# Mutations in a three-helix minibinder against a ChlI/MoxR AAA lid domain

The target is a bacterial ChlI/MoxR AAA lid domain-containing protein, and the binder is a 74-residue minibinder. The structures are computed, and the binding effects described here, however plausible, are likewise predictions and not measurements.

Target sequence: MFNIKVDYPSEEEEFEIVDTTTSREAATPVNVLSADDIVNIQRLIRRVPVSEHVLKYAVKLVRTSRDENLDDIGGYLSWGAGPRAGQYLILGSKARAIMMGRTTCDIEDVRAVAYPVLRHRLVTNFRAEADGVTADDLIGRLLEKVEP

Starting design: MSDDERREAFKEALMEQLGADEEEAEAIIRFIEKVREFREEAKKSGRDARDVEDDWIIFLFDPDDDFARRFRRR

Predicted starting complex, target first:
């Protein structure tokens, strides 16, 4: 182990290039994402392309959650998903694609993020409580009913 | 293909397909490595790795709002 550098670089500002020598395990670069990193990550994720087909699917999920005529879904809801839910389905899909090492998102990404995005945007009613039907159950039914 | 080769291929794809500059591409590489680190930690503690993905989506897009808390699984 070499202590050639000062042992306490600024933790808030530290950017460290790992060189060929084994160094301070407690201060490894993998533990630091800077504020600038977060901005760059957010900016690049938004540039992930999305097809019209994927956009239409996300919108269809949101609109179907508001369909009062679907007794097995709307019959359990006080509120369907609001208008911003579609934006967050797409943004989450782009983030998921990047996390999975892809530069494009698709239907599978929308389906996967539907649970965290919609879980708190659907408001279940007393019938849902009586029948033991959760928001996650309804999201599953929604994904089954809406064809991509 | 080694992990290093996969990383460089993806960095190149970010630059070619998304128009990332060097700084943007490196930020994404650090992000993916951080996500992988958190997924490994979740496995060791018995948590669902999907929770890691959900937490990052919430953190990245609504860090200042109650909306971010609504993406949490519980």
């Amino acid at each position: 182990m070499f202590n050639i550098k000062v042992d306490y670089p600024s933790e808030e500002e530290e950017f460290e290039i790992v060189d060929t020598t084994t160094s301070r395990e407690a201060a490894t670069p993998v533990n630091v994402l800077s504020a600038d990193d977060i901005v760059n990550i957010q900016r690049l994720i938004r540039r992930v392309p999305v097809s019209e087909h994927v956009l239409k699917y996300a919108v269809k999920l949101v609109r179907t959650s508001r369909d009062e005529n679907l007794d097995d879904i709307g019959g359990y809801l006080s509120w369907g998903a609001g208008p911003r839910a579609g934006q967050y389905l797409i943004l989450g899909s782009k983030a998921r694609a990047i996390m999975m090492g892809r530069t494009t998102c698709d239907i599978e990404d929308v389906r996967a993020v539907a649970y965290p995005v919609l879980r708190h945007r659907l408001v279940t009613n007393f019938r849902a409580e009586a029948d033991g039907v959760t928001a996650d159950d309804l999201i599953g039914r929604l994904l089954e009913k809406v064809e991509p | 293909m080694s992990d290093d080769e996969r990383r460089e291929a993806f960095k190149e794809a970010l630059m070619e397909q998304l128009g990332a500059d060097e700084e943007e591409a490196e930020a994404i590489i650090r992000f993916i490595e951080k996500v992988r680190e958190f997924r490994e930690e979740a496995k060791k503690s018995g948590r669902d790795a999907r929770d890691v993905e959900d937490d990052w989506i919430i953190f990245l897009f609504d860090p200042d709002d109650d909306f971010a808390r609504r993406f949490r699984r519980r």

The starting design places three helices against the target. In helix 1, binder F10 lies against target G101 and R102, and L18 against L44, V48 and T103. Helix 2 brings I28 and F31 to a nonpolar surface that includes target I41 and I98, while R30 forms a salt bridge with D37. Helix 3 adds I57, L60 and F61, which reach target residues such as M99, I41 and L91. Each design below is compared with the reference, the best design so far; at first this is the starting design.

## L18F/F59L

Swap in L18F and F59L and the binder is predicted to end up far weaker, so the reference stays. In helix 1, F18 keeps the contacts of L18 with target L44, V48 and T103 and adds R47 and P49. In helix 3, F59 leaves target I38, and L59 meets K5 and V6 instead. The bulkier F18 may fit less well despite its extra contacts, but the two mutations are not separated.

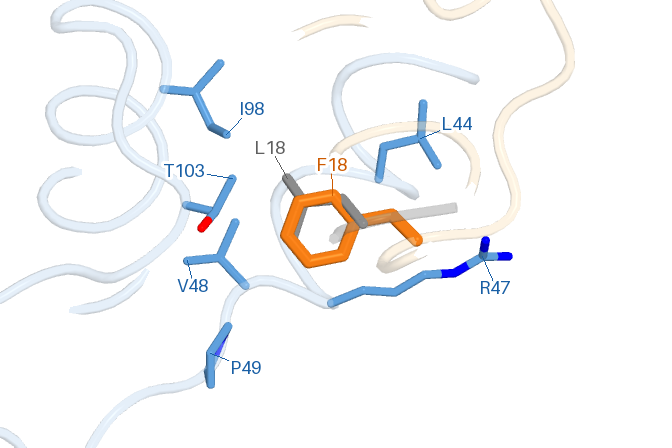
Close-up of binder L18F near target L44, R47, V48, P49, I98 and T103, with the old side chain gray, the new one orange and the target blue. Here and below, any dashes link polar atoms that lie close in one sampled model; the text counts only contacts that most of the models share.

## R30M/E37D

The prediction for R30M/E37D suggests poorer binding to the target, and the reference is kept. In helix 2, R30 pairs with target D37; M30 cannot, and rests on V30, N31 and L33. E37, further along the helix, has only a marginal contact with N31, which D37 of the binder loses. The missing salt bridge is a likely contributor, since methionine carries no charge.

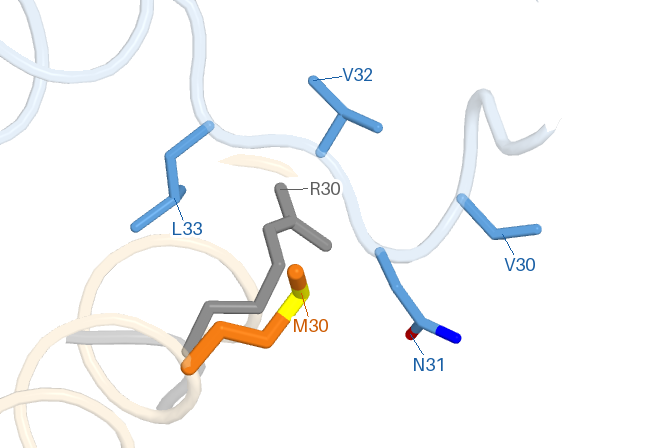
Close-up of binder R30M near target V30, N31, V32 and L33, with the old binder laid onto the new pose.

## A27S/K34V/K44R

A27S/K34V/K44R on the target: a probable improvement, by prediction, and this design becomes the reference. All three positions are in helix 2. A27 only touches target D37, whereas S27 hydrogen-bonds to both D37 and N40. K34 gives up a hydrogen bond to the backbone of N31, and V34 settles on V32 and L33. Residue 44 has no lasting target contact before or after. The serine's polar side chain plausibly helps beside D37 and N40, though its share is not isolated.

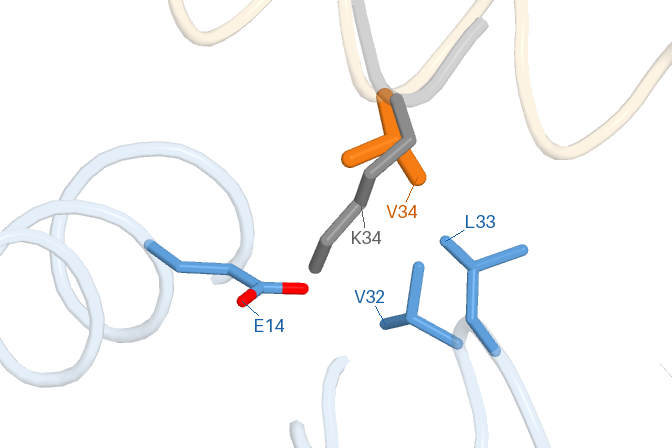
Close-up of binder K34V near target E14, V32 and L33, with the old binder laid onto the new pose.

## G19L/F38Y/L60D

The binder bearing G19L, F38Y and L60D is predicted to stick to the target less well than the reference, which stays in place. In the loop after helix 1, residue 19 keeps its backbone hydrogen bond to target R47, and residue 38 has no steady contact either way. In helix 3, L60 loses its packing on I41 and its backbone hydrogen bond to Q42; D60 forms a salt bridge with R46 instead. Placing a charge where a nonpolar side chain sat is a plausible cost.

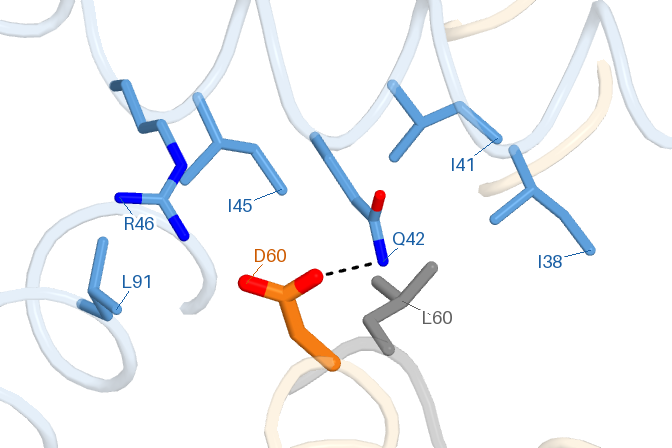
Close-up of binder L60D near target I38, I41, Q42, I45, R46 and L91.

## F10N/S27T

With F10N/S27T, binding is predicted to come out weaker than for the reference, which is retained. In helix 1, F10 covers target G101, R102 and T103, while N10 scarcely reaches G101. In helix 2, T27 still lies against D37 but loses both hydrogen bonds of S27 and the contact with N40, touching I41 instead. Losing the large aromatic ring at position 10 may matter, but so may the change at 27.

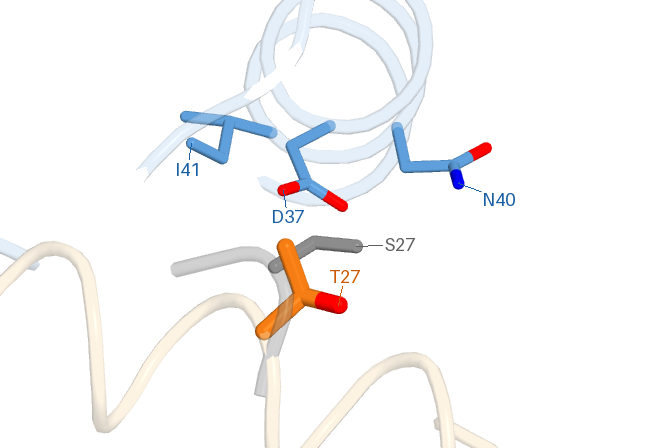
Close-up of binder S27T near target D37, N40 and I41.

## S27G/R39D/F67H

According to the prediction, S27G/R39D/F67H makes the binder much worse at holding the target; the reference is unchanged. Glycine has no side chain to replace the hydrogen bonds from S27 to target D37 and N40, which probably contributes. Also in helix 2, R39 gives up marginal contacts with M99 and M100 on becoming aspartate. Position 67, in helix 3, has no steady contact in either form. The binder also shifts, and the three effects cannot be divided.

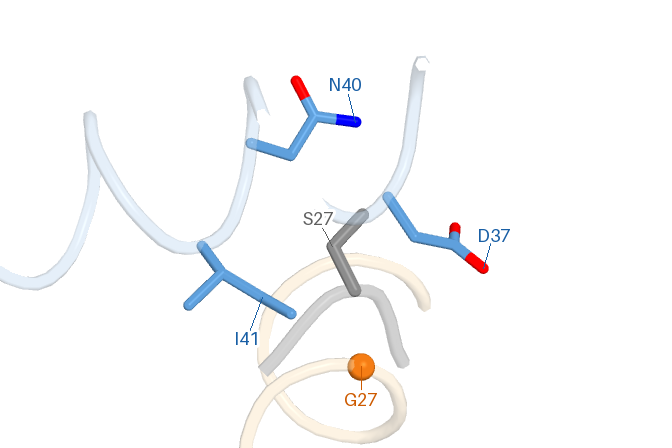
Close-up of binder S27G near target D37, N40 and I41.

## L18Y/E41L/D65G

Swap in L18Y, E41L and D65G and the predicted result is a weaker binder, so the reference carries on. Y18 in helix 1 keeps every contact of L18, adds target R47 and P49, and hydrogen-bonds to the backbone of T103. L41 in helix 2 newly touches V18, while residue 65 in helix 3 has no steady contact. The contacts gained do not explain the loss; the larger, more polar tyrosine may simply suit this site less well.

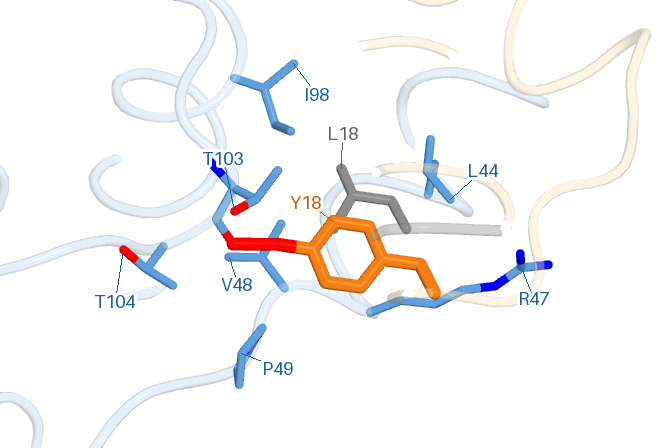
Close-up of binder L18Y, made alongside E41L and D65G, near target L44, R47, V48, P49, I98, T103 and T104.

## L18Y/E37V

For L18Y/E37V, the prediction again points to poorer binding, and the reference stands. Y18 makes the same added contacts with target R47, P49 and the T103 backbone. V37, in helix 2, is as free of steady contact as E37. Nearby, G19 loses its backbone hydrogen bond to R47. With L18Y common to this design and the previous one, tyrosine at 18 is the natural suspect, though neither design tests it alone.

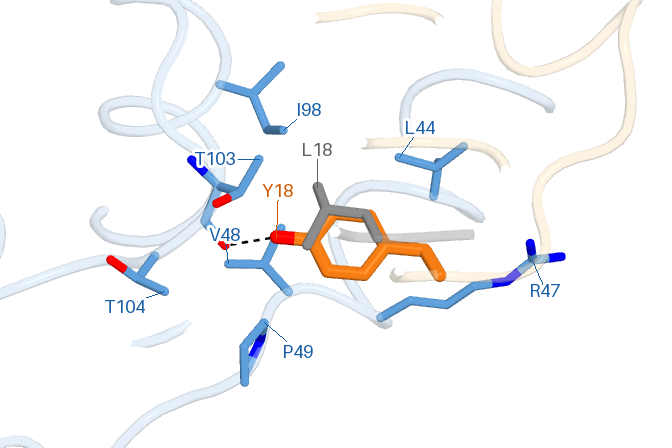
Close-up of binder L18Y, made alongside E37V, near target L44, R47, V48, P49, I98, T103 and T104.

## E37R/F61M

E37R/F61M on the target: a probable improvement, as modelled, and the design becomes the new reference. Residue 37 in helix 2 has no steady contact in either form. In helix 3, F61 packs against target Q42, I45 and L91; M61 keeps L91 and gains V117. I57 also reaches R96, and F59 reaches I38. Methionine's flexible nonpolar chain may suit this surface, but E37R could contribute too.

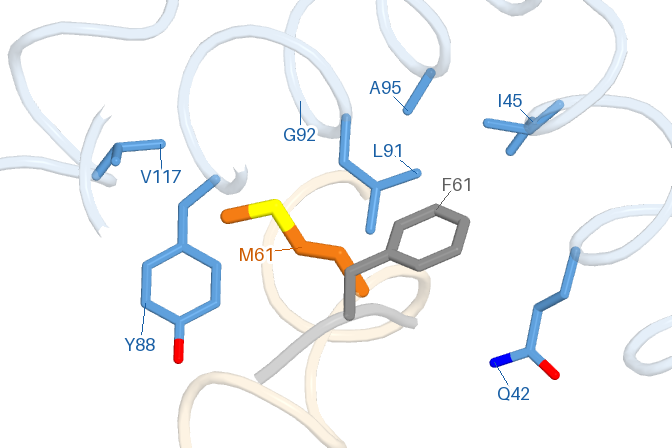
Close-up of binder F61M near target Q42, I45, Y88, L91, G92, A95 and V117.

## F10Y/D64T

The binder bearing F10Y and D64T is predicted to stick to the target about as well as the reference, which is kept. Y10 retains contact with target G101 and R102 and adds hydrogen bonds to the backbone of I98 and R102. In helix 3, T64 loses both the packing on Y88 and the backbone hydrogen bond to it. The gains at 10 may offset the losses at 64.

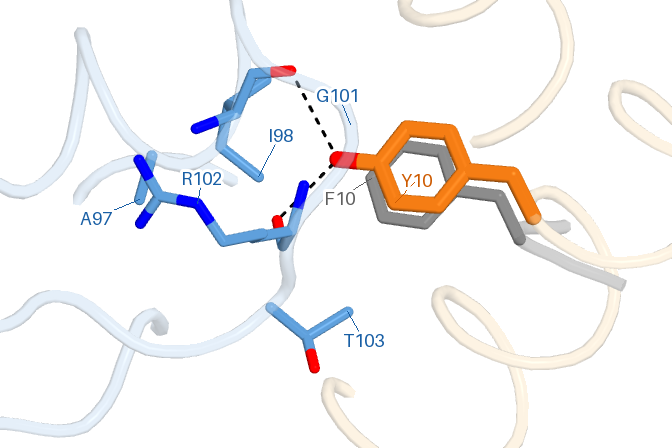
Close-up of binder F10Y near target A97, I98, G101, R102 and T103.

## Q17N/R39K/E41R

With Q17N/R39K/E41R, predicted binding comes out about equal to the reference, which remains. In helix 1, N17 preserves the hydrogen bond to target T103 and packs on it as well. In helix 2, K39 loses the slight touch of R39 on M99 and M100, while R41 forms a salt bridge with E16. Asparagine is shorter but keeps the same amide group, consistent with the retained bond.

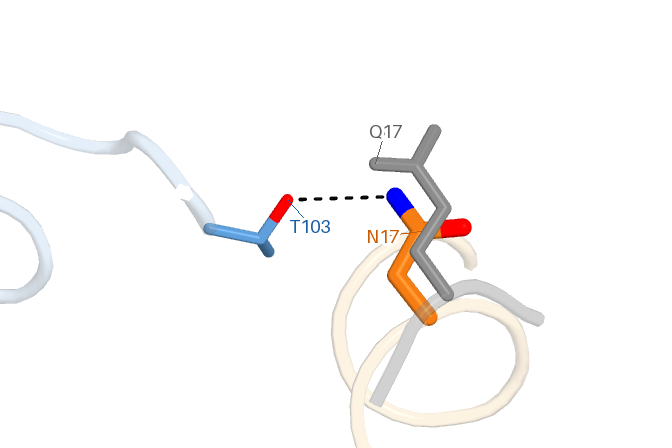
Close-up of binder Q17N, made alongside R39K and E41R, near target T103.

## Q17N/A68R

According to the prediction, Q17N/A68R makes the binder no better or worse at holding the target, and the reference does not change. N17 again hydrogen-bonds to target T103 and rests against it. Residue 68, in helix 3, has no steady target contact as alanine or arginine, so little change there is unsurprising.

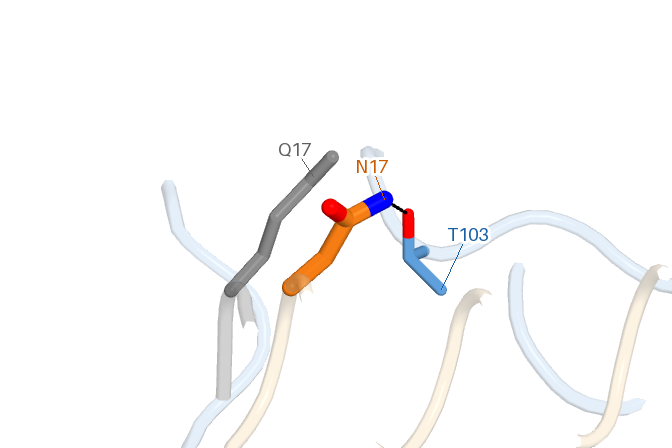
Close-up of binder Q17N, made alongside A68R, near target T103.

## F10Y/L14E/R72P

Swap in F10Y, L14E and R72P and the binder is expected to be weaker; the reference holds. Here Y10 has no steady target contact, unlike F10, which packs on G101 and R102. L14, also in helix 1, has light contacts with L44, I98 and T103; E14 only grazes G101, R102 and T103. Residue 72 in helix 3 is free of the target throughout. Replacing nonpolar L14 with a charged residue may hurt, but the mutations are not isolated.

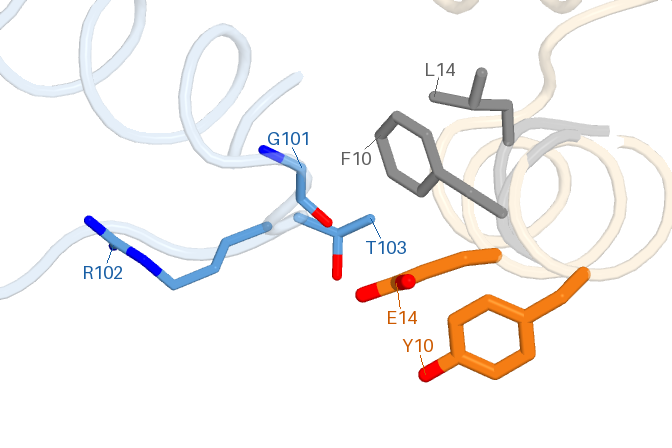
Close-up of binder F10Y and L14E near target G101, R102 and T103, with the old binder laid onto the new pose.

## F31H/I57Y

The prediction for F31H/I57Y suggests much poorer binding, leaving the reference as it was. In helix 2, H31 keeps target I41 but trades M99 for L33. In helix 3, Y57 stays on R96, M99 and V113 but exchanges G92 for A95. Both mutations put more polar side chains into a largely nonpolar area, a plausible cause that cannot be assigned to either one.

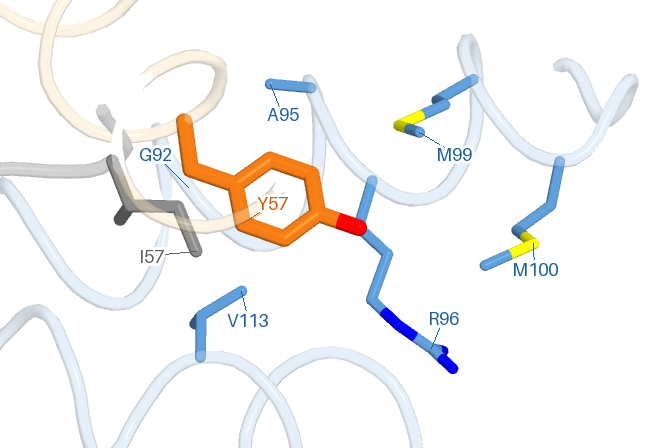
Close-up of binder I57Y near target G92, A95, R96, M99, M100 and V113.

## A68R/R73N

A68R/R73N on the target: a probable wash, by prediction, so the reference is retained. Neither residue 68 in helix 3 nor residue 73 in the tail beyond it has a steady target contact, before or after. The binder shifts a little and V34 comes to touch target N31, with no clear net effect.

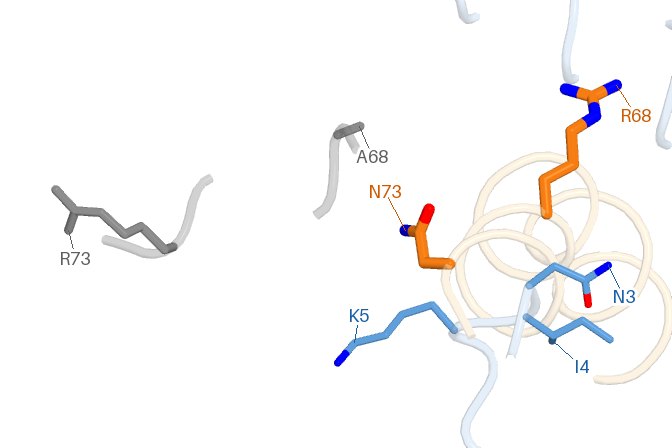
Close-up of binder A68R and R73N near target N3, I4 and K5, with the old binder laid onto the new pose.

## L60S/F71D

The binder bearing L60S and F71D is predicted to hold the target less well than the reference, which stays. In helix 3, L60 packs on target I41 and I45 and makes a backbone hydrogen bond to Q42. S60 only grazes Q42, I45 and A95, and that bond is gone. Residue 71 has no steady contact in either form. Serine's small, polar side chain probably fills this nonpolar site poorly.

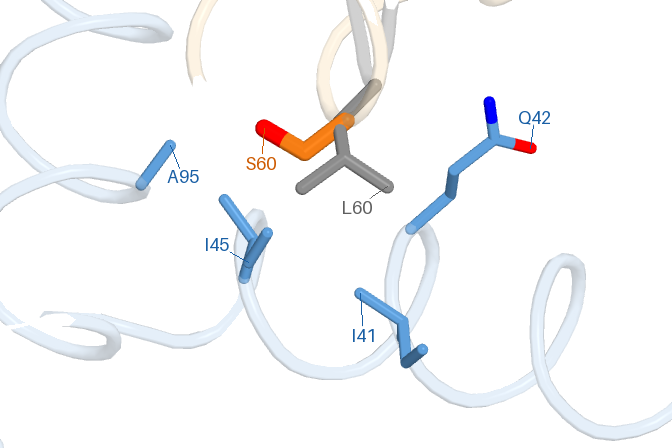
Close-up of binder L60S near target I41, Q42, I45 and A95.

## Q17K/F71N

With Q17K/F71N, binding is predicted to be about equal to the reference, which is kept. K17 loses the hydrogen bond to target T103 and only brushes it. N71, near the end of helix 3, gains a faint touch on H120, and R37 now packs on N31. The lost bond at 17 therefore seems to carry little weight, unless these small gains compensate.

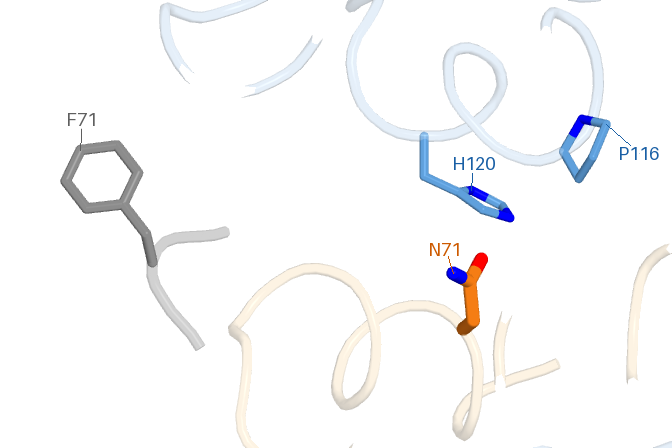
Close-up of binder F71N near target P116 and H120, with the old binder laid onto the new pose.

## A13K/R44M/F71I

According to the prediction, A13K/R44M/F71I leaves the binder no better or worse at holding the target, and the reference is not replaced. In helix 1, K13 turns A13's light touch on target T103 into packing. M44 in helix 2 and I71 in helix 3 have no steady target contact, like the residues they replace. The added contact at 13 brings no visible benefit.

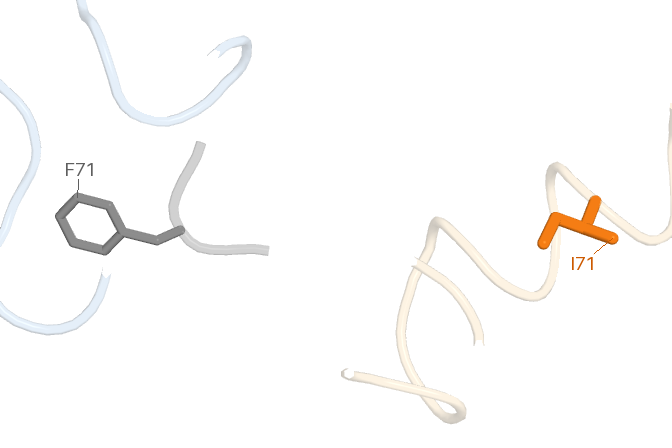
Close-up of binder F71I, with the old binder laid onto the new pose and no target residue close enough to be drawn.

## The final design

The best design overall is the E37R/F61M design, which also carries A27S, K34V and K44R. Its binding is predicted to be far better than that of the starting design.

Final design: MSDDERREAFKEALMEQLGADEEEAESIIRFIEVVRRFREEAKRSGRDARDVEDDWIIFLMDPDDDFARRFRRR

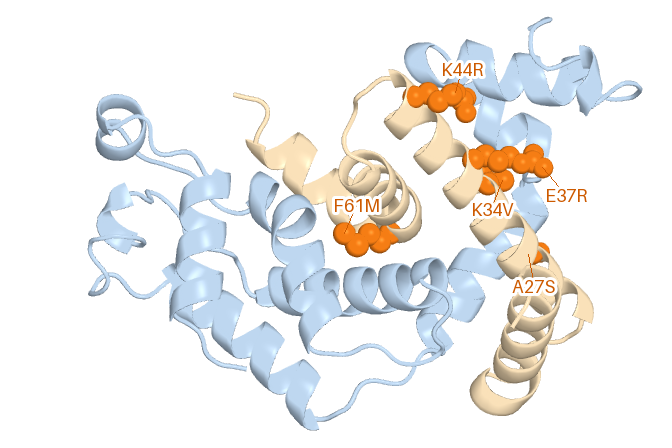
The whole final complex, with the target pale blue, the binder pale orange and the side chains that differ from the start shown as orange spheres.

## What this target wants from a binder

The predictions favor a nonpolar core with polar contacts at its edge. At position 60, facing target I41 and I45, leucine is favored; both aspartate and serine accompany weaker predicted binding. Position 18, near L44 and V48, also favors leucine: phenylalanine and tyrosine touch more of the target, yet every design carrying them fares worse. More contact is not always better. F31 and I57 are best left nonpolar, though their replacements were tried only together. Methionine at 61 appears in an improved design, as does valine at 34.

At the edge, position 27 favors serine, which can hydrogen-bond to target D37 and N40; threonine and glycine both come with losses. Arginine at 30 suits the negative charge of D37. Position 10 seems to want an aromatic side chain against G101 and R102: tyrosine can match phenylalanine, though not in every combination, while asparagine appears in a weaker design.

Position 17 looks tolerant, as do 68, 73 and, for asparagine or isoleucine, 71. Changes there are unlikely to gain much. Since every design combined mutations, these preferences are best read as leads to test one at a time.